The target is an 8-oxo-dGTP diphosphatase from Bacteroidota.

Target sequence: MPDIFLIPVCCAIIEHEGKVLIAQRHAHTSNAYYWEFPGGKQEENESAEECLIREIREELSVKIHIKEQLKPVVHHYPDKSIELIPFVCNYDGSPVKPEEHKKVLWIQIEQFGDFQWSAADVKVWEQYINRFRK

Starting binder: SPAEEAIRLIRAMEPGDSVEVLGYENDDGVIYADLRIKKDGILIDIRVTSEEQETVWKVMPNQ

Structure prediction before any mutation:
Amino acid sequence: MPDIFLIPVCCAIIEHEGKVLIAQRHAHTSNAYYWEFPGGKQEENESAEECLIREIREELSVKIHIKEQLKPVVHHYPDKSIELIPFVCNYDGSPVKPEEHKKVLWIQIEQFGDFQWSAADVKVWEQYINRFRK
Amino acid sequence: SPAEEAIRLIRAMEPGDSVEVLGYENDDGVIYADLRIKKDGILIDIRVTSEEQETVWKVMPNQ
Repeated sequence: MPDIFLIPVCCAIIEHEGKVLIAQRHAHTSNAYYWEFPGGKQEENESAEECLIREIREELSVKIHIKEQLKPVVHHYPDKSIELIPFVCNYDGSPVKPEEHKKVLWIQIEQFGDFQWSAADVKVWEQYINRFRK
Repeated sequence: SPAEEAIRLIRAMEPGDSVEVLGYENDDGVIYADLRIKKDGILIDIRVTSEEQETVWKVMPNQ
């Protein structure tokens, strides 16, 4: 492991009308075309919540409202390690403009397994769907 | 924008009709929206774009 510090990265599980927003990474990124929850790296002078709201506005042009934080996930890349901090959110219903993703979809939670996910994000959606199991 | 085109289609619909945004795609800077329209009991999937109205008909098997 090349770095003993974890880079905090936030992501949003955006709920709307019984569906969740998922996003496909662009061709010129690491893990091109893999699916993820949108978000980004937390900067030094912001809270995780502030980071998420900023990133979602930048990437999708929408305003979100955070409902709760889920358990962070640690993921190790060859050159860095991250702590992925997921938040359950809803949003204002405005048009989505995916400026940094190839594609975004509104899906039912039963469809999560139909996509090829970035490895860290698999643990995130597994946590999320376990909330609905009885 | 693709979402503005979706809103315009909603305004043309009658009571009992509906439109749902399935998602968006950014293809070389052009943004498309994929819509599911319920009209007269039939589900119709179309794709729209802000630069030019582009319609791709998709018939949903469960209707």

Every structure and binding outcome here is a computed prediction, and none has been measured experimentally.

## Step 1: L22E and Y24S

Both changes fall in the binder's first strand. Leu22 pairs its backbone with the target's Trp106, while Tyr24 pairs with Val104 and rests against Val96, Pro98 and Val104. Checked in silico, the combination looks like a large downgrade. The model can no longer place the binder reliably. Losing the ring over that nonpolar patch is a plausible cause, but either change could be responsible.

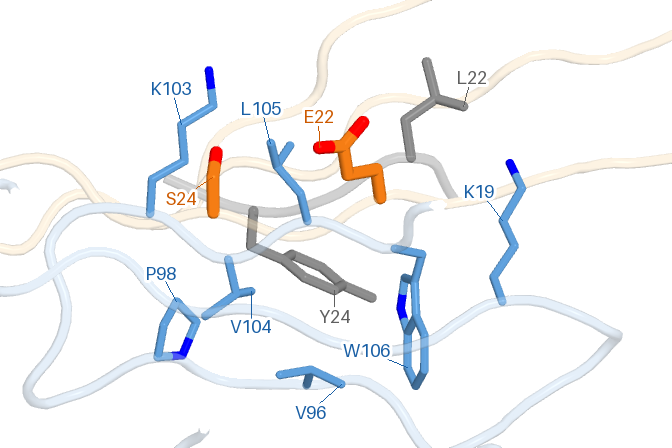
L22E and Y24S laid onto the earlier pose near Val96, Pro98, Val104 and Trp106, with old side chains gray, new ones orange and target residues blue. Here and below, any dashes link polar atoms that lie close in one sampled model; the text counts only contacts that most of the models share.

## Step 2: W57Y

Trp57, in the binder's second helix, has no consistent contact with the target. With tyrosine there, predicted affinity goes up, and this becomes the best design so far. Tyr57 lies along the target's Gly93, Ser94 and Pro95, and the binder's Glu54 gains a salt bridge to Lys97. The smaller ring probably lets the helix settle against this loop.

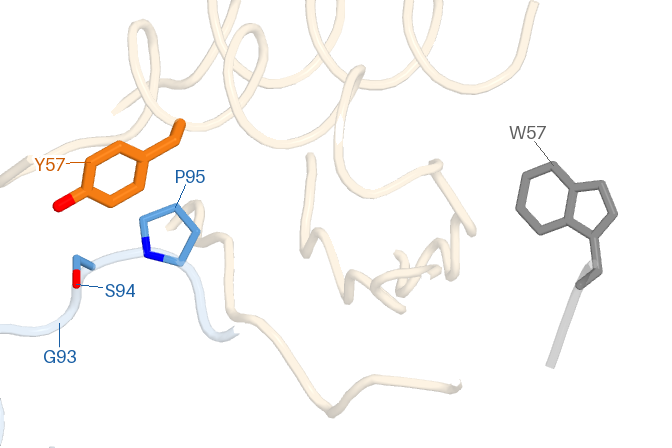
W57Y beside the target's Gly93, Ser94 and Pro95, with the old binder laid onto the new pose.

## Step 3: M13L and E20S

The binder's Met13 sits in a loop with no lasting target contact, and Glu20, in the first strand, forms a salt bridge with the target's Lys19. When both changes are modeled, the complex is strongly destabilized. No dependable pose emerges. I suspect the missing charge pair, though Met13 could matter to the fold.

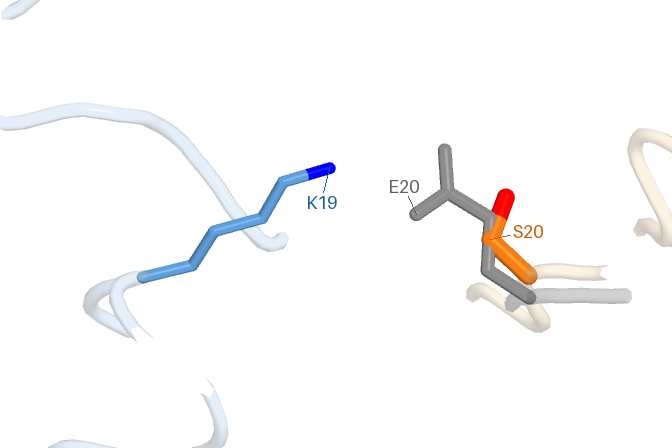
E20S laid onto the earlier pose near the target's Lys19.

## Step 4: G23S

Gly23, in the paired strand, only grazes the target's Val104 and Leu105. Swap in serine and predicted binding is much weaker. Ser23 meets Leu105 and the binder's Tyr24 picks up Pro95, so the added contacts don't explain the loss. Perhaps the strand needs glycine's conformational freedom.

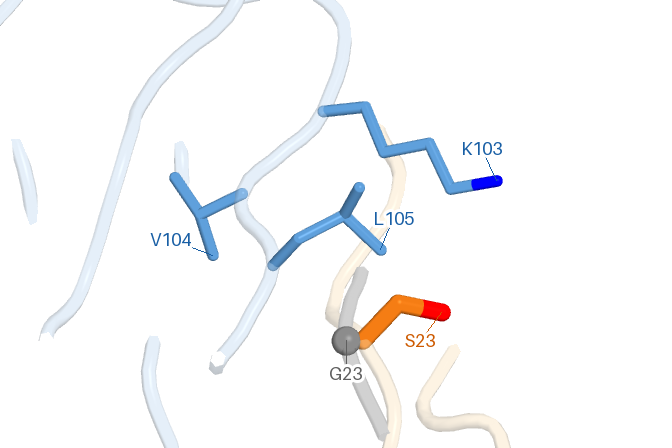
G23S opposite the target's Lys103, Val104 and Leu105.

## Step 5: S50Y

Ser50, in the second helix, just brushes the target's Lys97. In silico, tyrosine looks like a wash, and it is not kept. The ring reaches Pro95, Val96 and Lys97, but Glu54 loses its salt bridge to that lysine, so gain and loss may cancel.

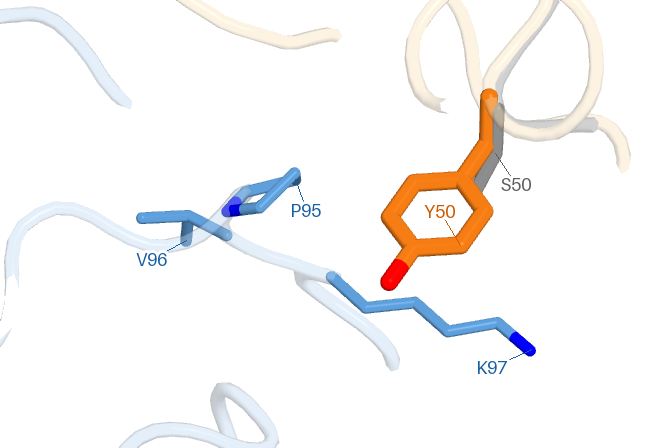
S50Y by the target's Pro95, Val96 and Lys97.

## Step 6: E54K and Y57V

On the same helix, Glu54 leans on the target's Lys97 and pairs with its charge, while Tyr57 covers Gly93 through Pro95. With both changed, predicted affinity drops. Neither new residue holds a contact. Lysine would repel Lys97 and valine is probably too short, but their effects can't be separated.

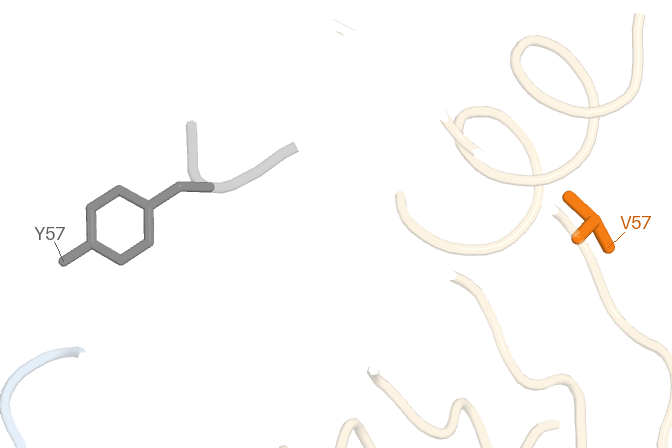
Y57V with the old binder laid onto the new pose and no target residue near enough to draw.

## Step 7: N26S

The binder's Asn26 hydrogen-bonds to the backbone of the target's Pro98 and Glu99, and its own backbone bonds to Lys102. Modeling serine here destabilizes the complex. Ser26 keeps hold of Lys102, but the bonds to Pro98 and Glu99 disappear, as does the salt bridge from the binder's Asp27 to Lys102. Asparagine's amide seems to have the reach this loop requires.

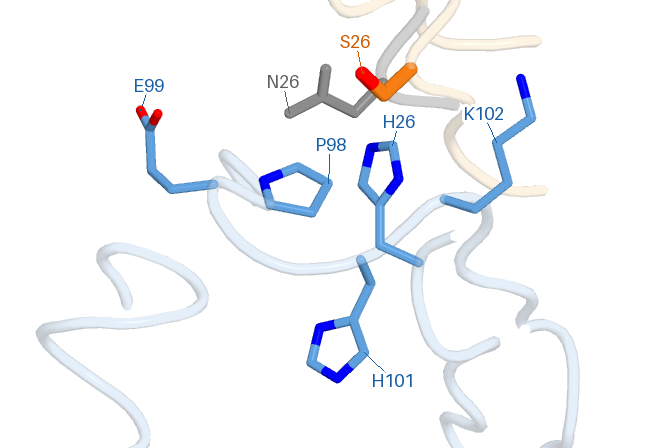
N26S near the target's Pro98, Glu99 and Lys102.

## Step 8: E5R and L43F

Neither Glu5, in the binder's first helix, nor Leu43, in its third strand, regularly touches the target. Make both swaps and the binder is predicted to be stronger, so both carry forward. The new residues also stay off the target. The contacts offer no explanation, and neither change can take the credit alone.

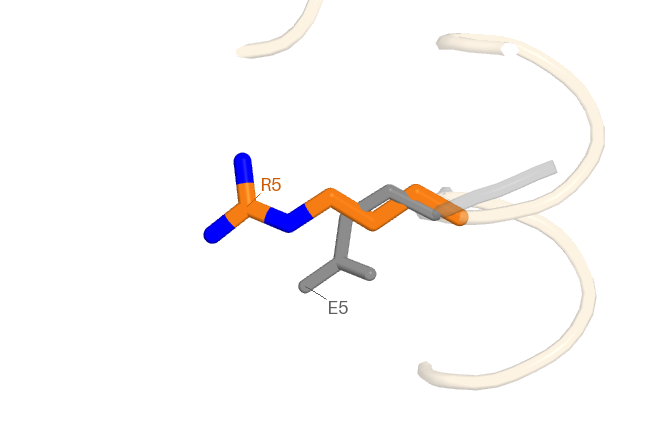
E5R, with no target residue near enough to draw.

## Step 9: E25Q

The binder's Glu25 lies against the target's Lys102 and Lys103 and forms a salt bridge with Lys102. The computed result for glutamine is a major downgrade. The binder's placement becomes uncertain. Since glutamine is nearly the same shape but neutral, the charge is probably what matters.

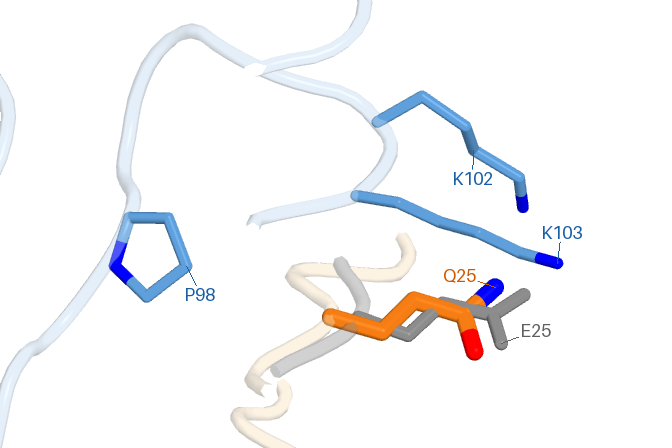
E25Q laid onto the earlier pose near the target's Pro98, Lys102 and Lys103.

## Step 10: E25N

Here the same glutamate, partner of the target's Lys102, becomes asparagine. Predicted affinity falls sharply. Again there is no trustworthy pose. Two amides of different lengths both fall short, which reinforces the case for a negative charge.

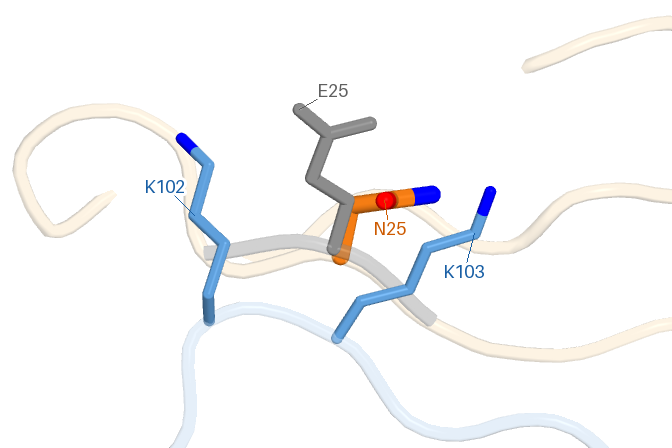
E25N near the target's Lys102 and Lys103.

## Step 11: N26Y

Asn26, which bonds to the target's Pro98 backbone and to Lys102, now becomes tyrosine. The modeled complex is severely destabilized. No convincing arrangement is found. Like serine, tyrosine lacks the amide, and its bulk may also crowd the loop.

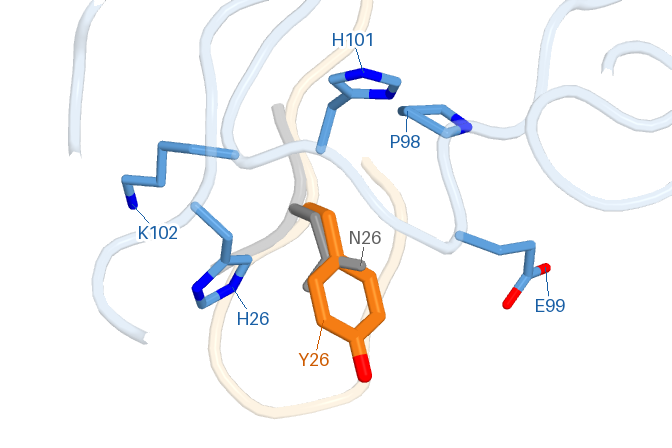
N26Y near the target's Pro98, Glu99 and Lys102.

## Step 12: Y24L

The binder's Tyr24 covers the target's Val96, Pro98 and Val104 and pairs with the Val104 backbone. Put leucine there and expected binding is far weaker. Leu24 keeps all those contacts, but on the helix Glu54 stops leaning on Lys97 and Tyr57 loses Gly93. A hydrophobic side chain alone seems insufficient, and tyrosine may help set the angle at which the binder sits.

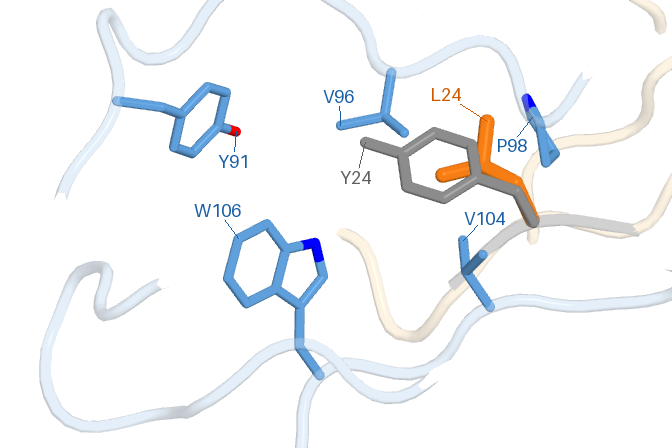
Y24L among the target's Val96, Pro98 and Val104.

## Step 13: L22D

The binder's Leu22 engages the target through its backbone pairing with Trp106. In silico, aspartate is a steep downgrade. The model cannot settle on a pose. Aspartate is a poor strand former, and a charge may be unwelcome beside the tryptophan, so the pairing could depend on the side chain indirectly.

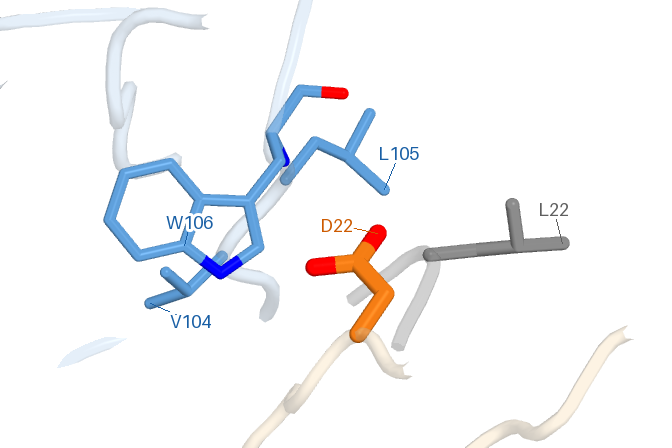
L22D laid onto the earlier pose near the target's Val104, Leu105 and Trp106.

## Step 14: Y24F and D27S

Tyr24 sits on the target's Val96, Pro98 and Val104, and Asp27 makes a salt bridge with Lys102. Changing both sends predicted affinity far down. Phe24 preserves the packing and backbone pairing, but Ser27 scarcely reaches Lys102, and Glu54 no longer rests on Lys97. The lost charge, the lost hydroxyl or both could be to blame.

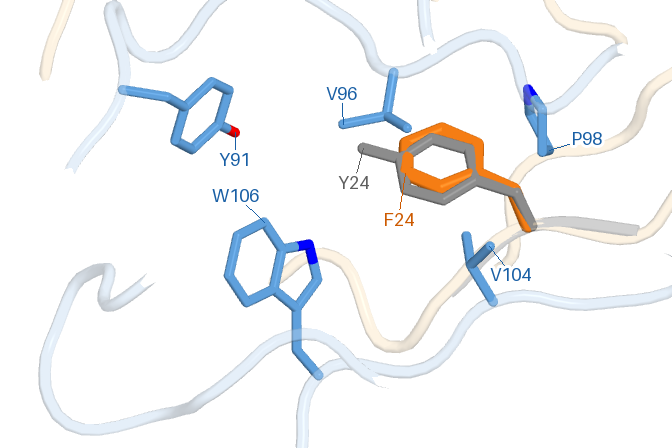
Y24F among the target's Val96, Pro98 and Val104.

## Step 15: Q53F

Gln53, in the second helix, rests against the target's Pro95. When phenylalanine is modeled, the complex is stabilized, giving a new best design so far. Phe53 stays on Pro95, and the binder's Tyr24 gains a hydrogen bond to the Val96 backbone, though Glu54 loses its packing against Lys97. Aromatic rings stack well on proline, which likely accounts for the gain.

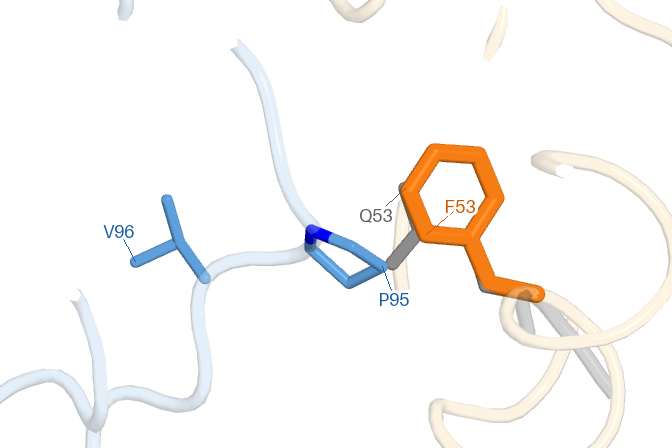
Q53F by the target's Pro95 and Val96.

## Step 16: L22R and I31V

Leu22 pairs with the target's Trp106, and Ile31, in the binder's second strand, touches Lys97 and Pro98. Swap both and the binder comes out weaker in the prediction. Both positions keep their contacts, so the cause is unclear. Valine offers less surface, and every charged residue tried at 22 has come with a loss, but neither change is isolated here.

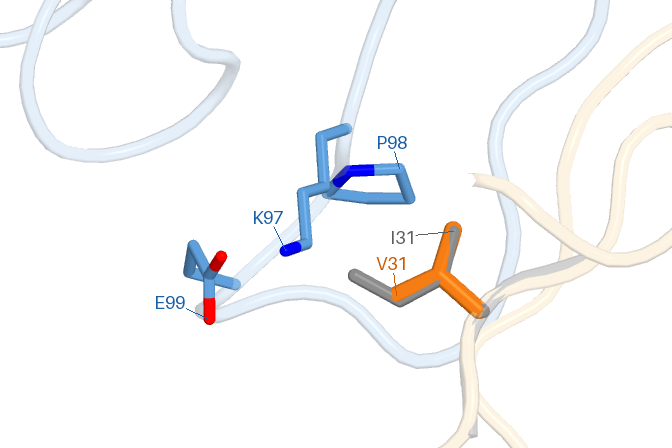
I31V by the target's Lys97, Pro98 and Glu99.

## Step 17: N26L and Y57R

Asn26 bonds to the backbone of the target's Pro98 and Lys102, and Tyr57 lies along Gly93 through Pro95. Computationally, the pair is a downgrade. Leu26 keeps its backbone bonds to Lys102 but cannot bond to Pro98. Arg57 hydrogen-bonds to the Gly93 backbone and touches Pro95, which Tyr24 now reaches too. The missing amide fits the earlier results at 26, though the missing ring may contribute.

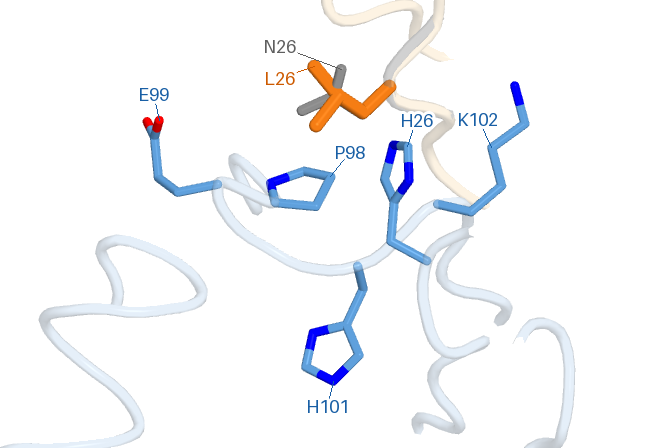
N26L near the target's Pro98, Glu99 and Lys102.

## Step 18: V30I

Val30, in the binder's second strand, makes no sustained target contact. With isoleucine, predicted affinity stays about level, and valine is retained. Ile30 is also off the interface, as suits a change of little consequence, although the binder's Glu54 now touches Pro95.

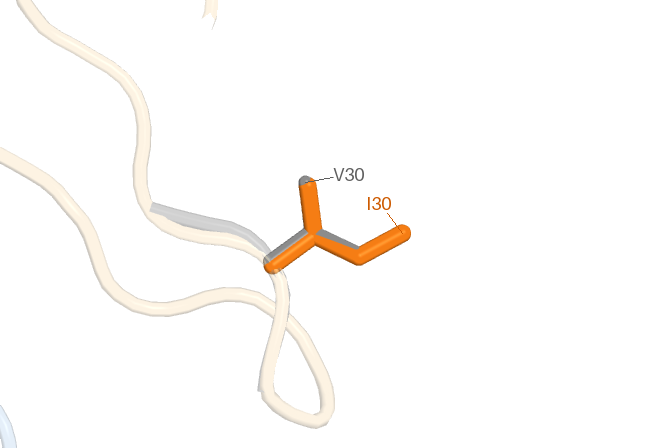
V30I, with no target residue near enough to draw.

## Step 19: G23Y

Gly23 has only glancing contact with the target's Val104 and Leu105. Tyrosine here destabilizes the modeled complex. It reaches Lys103 and Leu105, but Leu22 loses its pairing with Trp106, and Tyr24 loses its Val96 hydrogen bond and its packing against Val104. Serine cost even more, so the trouble is probably giving up glycine rather than size alone.

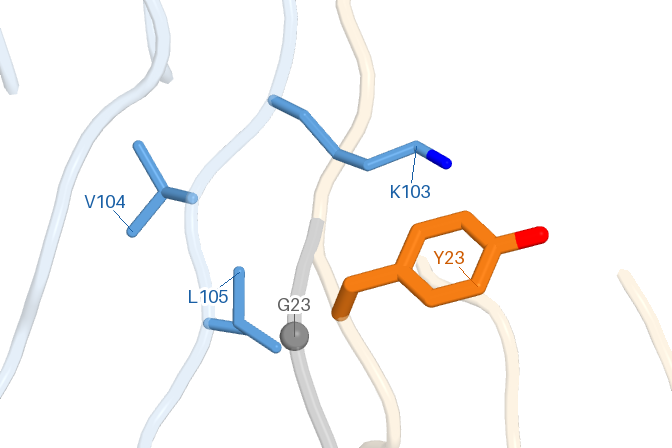
G23Y opposite the target's Lys103, Val104 and Leu105.

## What this target wants

The best design overall comes from step 15 and carries E5R, L43F, Q53F and W57Y. It has a confidently modeled interface and is predicted to bind far better than the starting design.

Final binder: SPAERAIRLIRAMEPGDSVEVLGYENDDGVIYADLRIKKDGIFIDIRVTSEEFETVYKVMPNQ

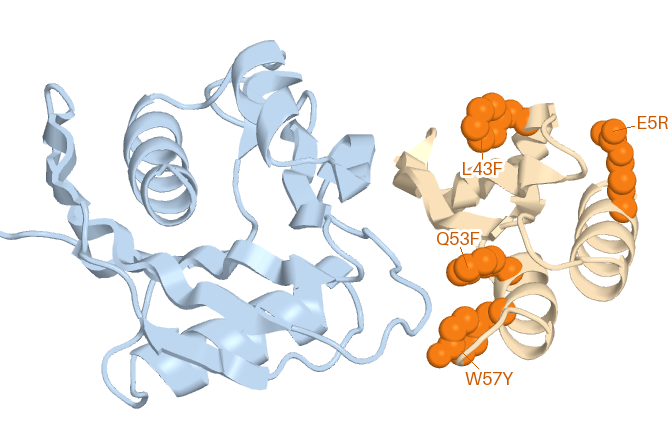
The whole final complex, with the target pale blue, the binder pale orange and side chains that differ from the start as orange spheres.

The predictions favor a binder strand that pairs through residues 22, 24 and 26 with the target's Trp106, Val104 and Lys102. Along it they prefer leucine at 22, glycine at 23, tyrosine at 24 over the Val96, Pro98 and Val104 patch, and asparagine at 26 to reach the Pro98 backbone. Ile31 adds nonpolar contact with Lys97 and Pro98.

They also favor acidic residues facing the target's lysines. The evidence is clearest for Glu25 with Lys102. The binder's Glu20, Asp27 and Glu54, which pair with Lys19, Lys102 and Lys97, were only changed alongside other residues.

The gains that can be traced to single changes come from the second helix, where Phe53 and Tyr57 lay rings against the target's Gly93 to Pro95 loop. The models argue against neutralizing the acids, putting a charge at 22, adding a side chain at 23, or replacing Tyr24 or Asn26. Extra contacts bring no predicted benefit when they cost the existing strand pairing or a salt bridge.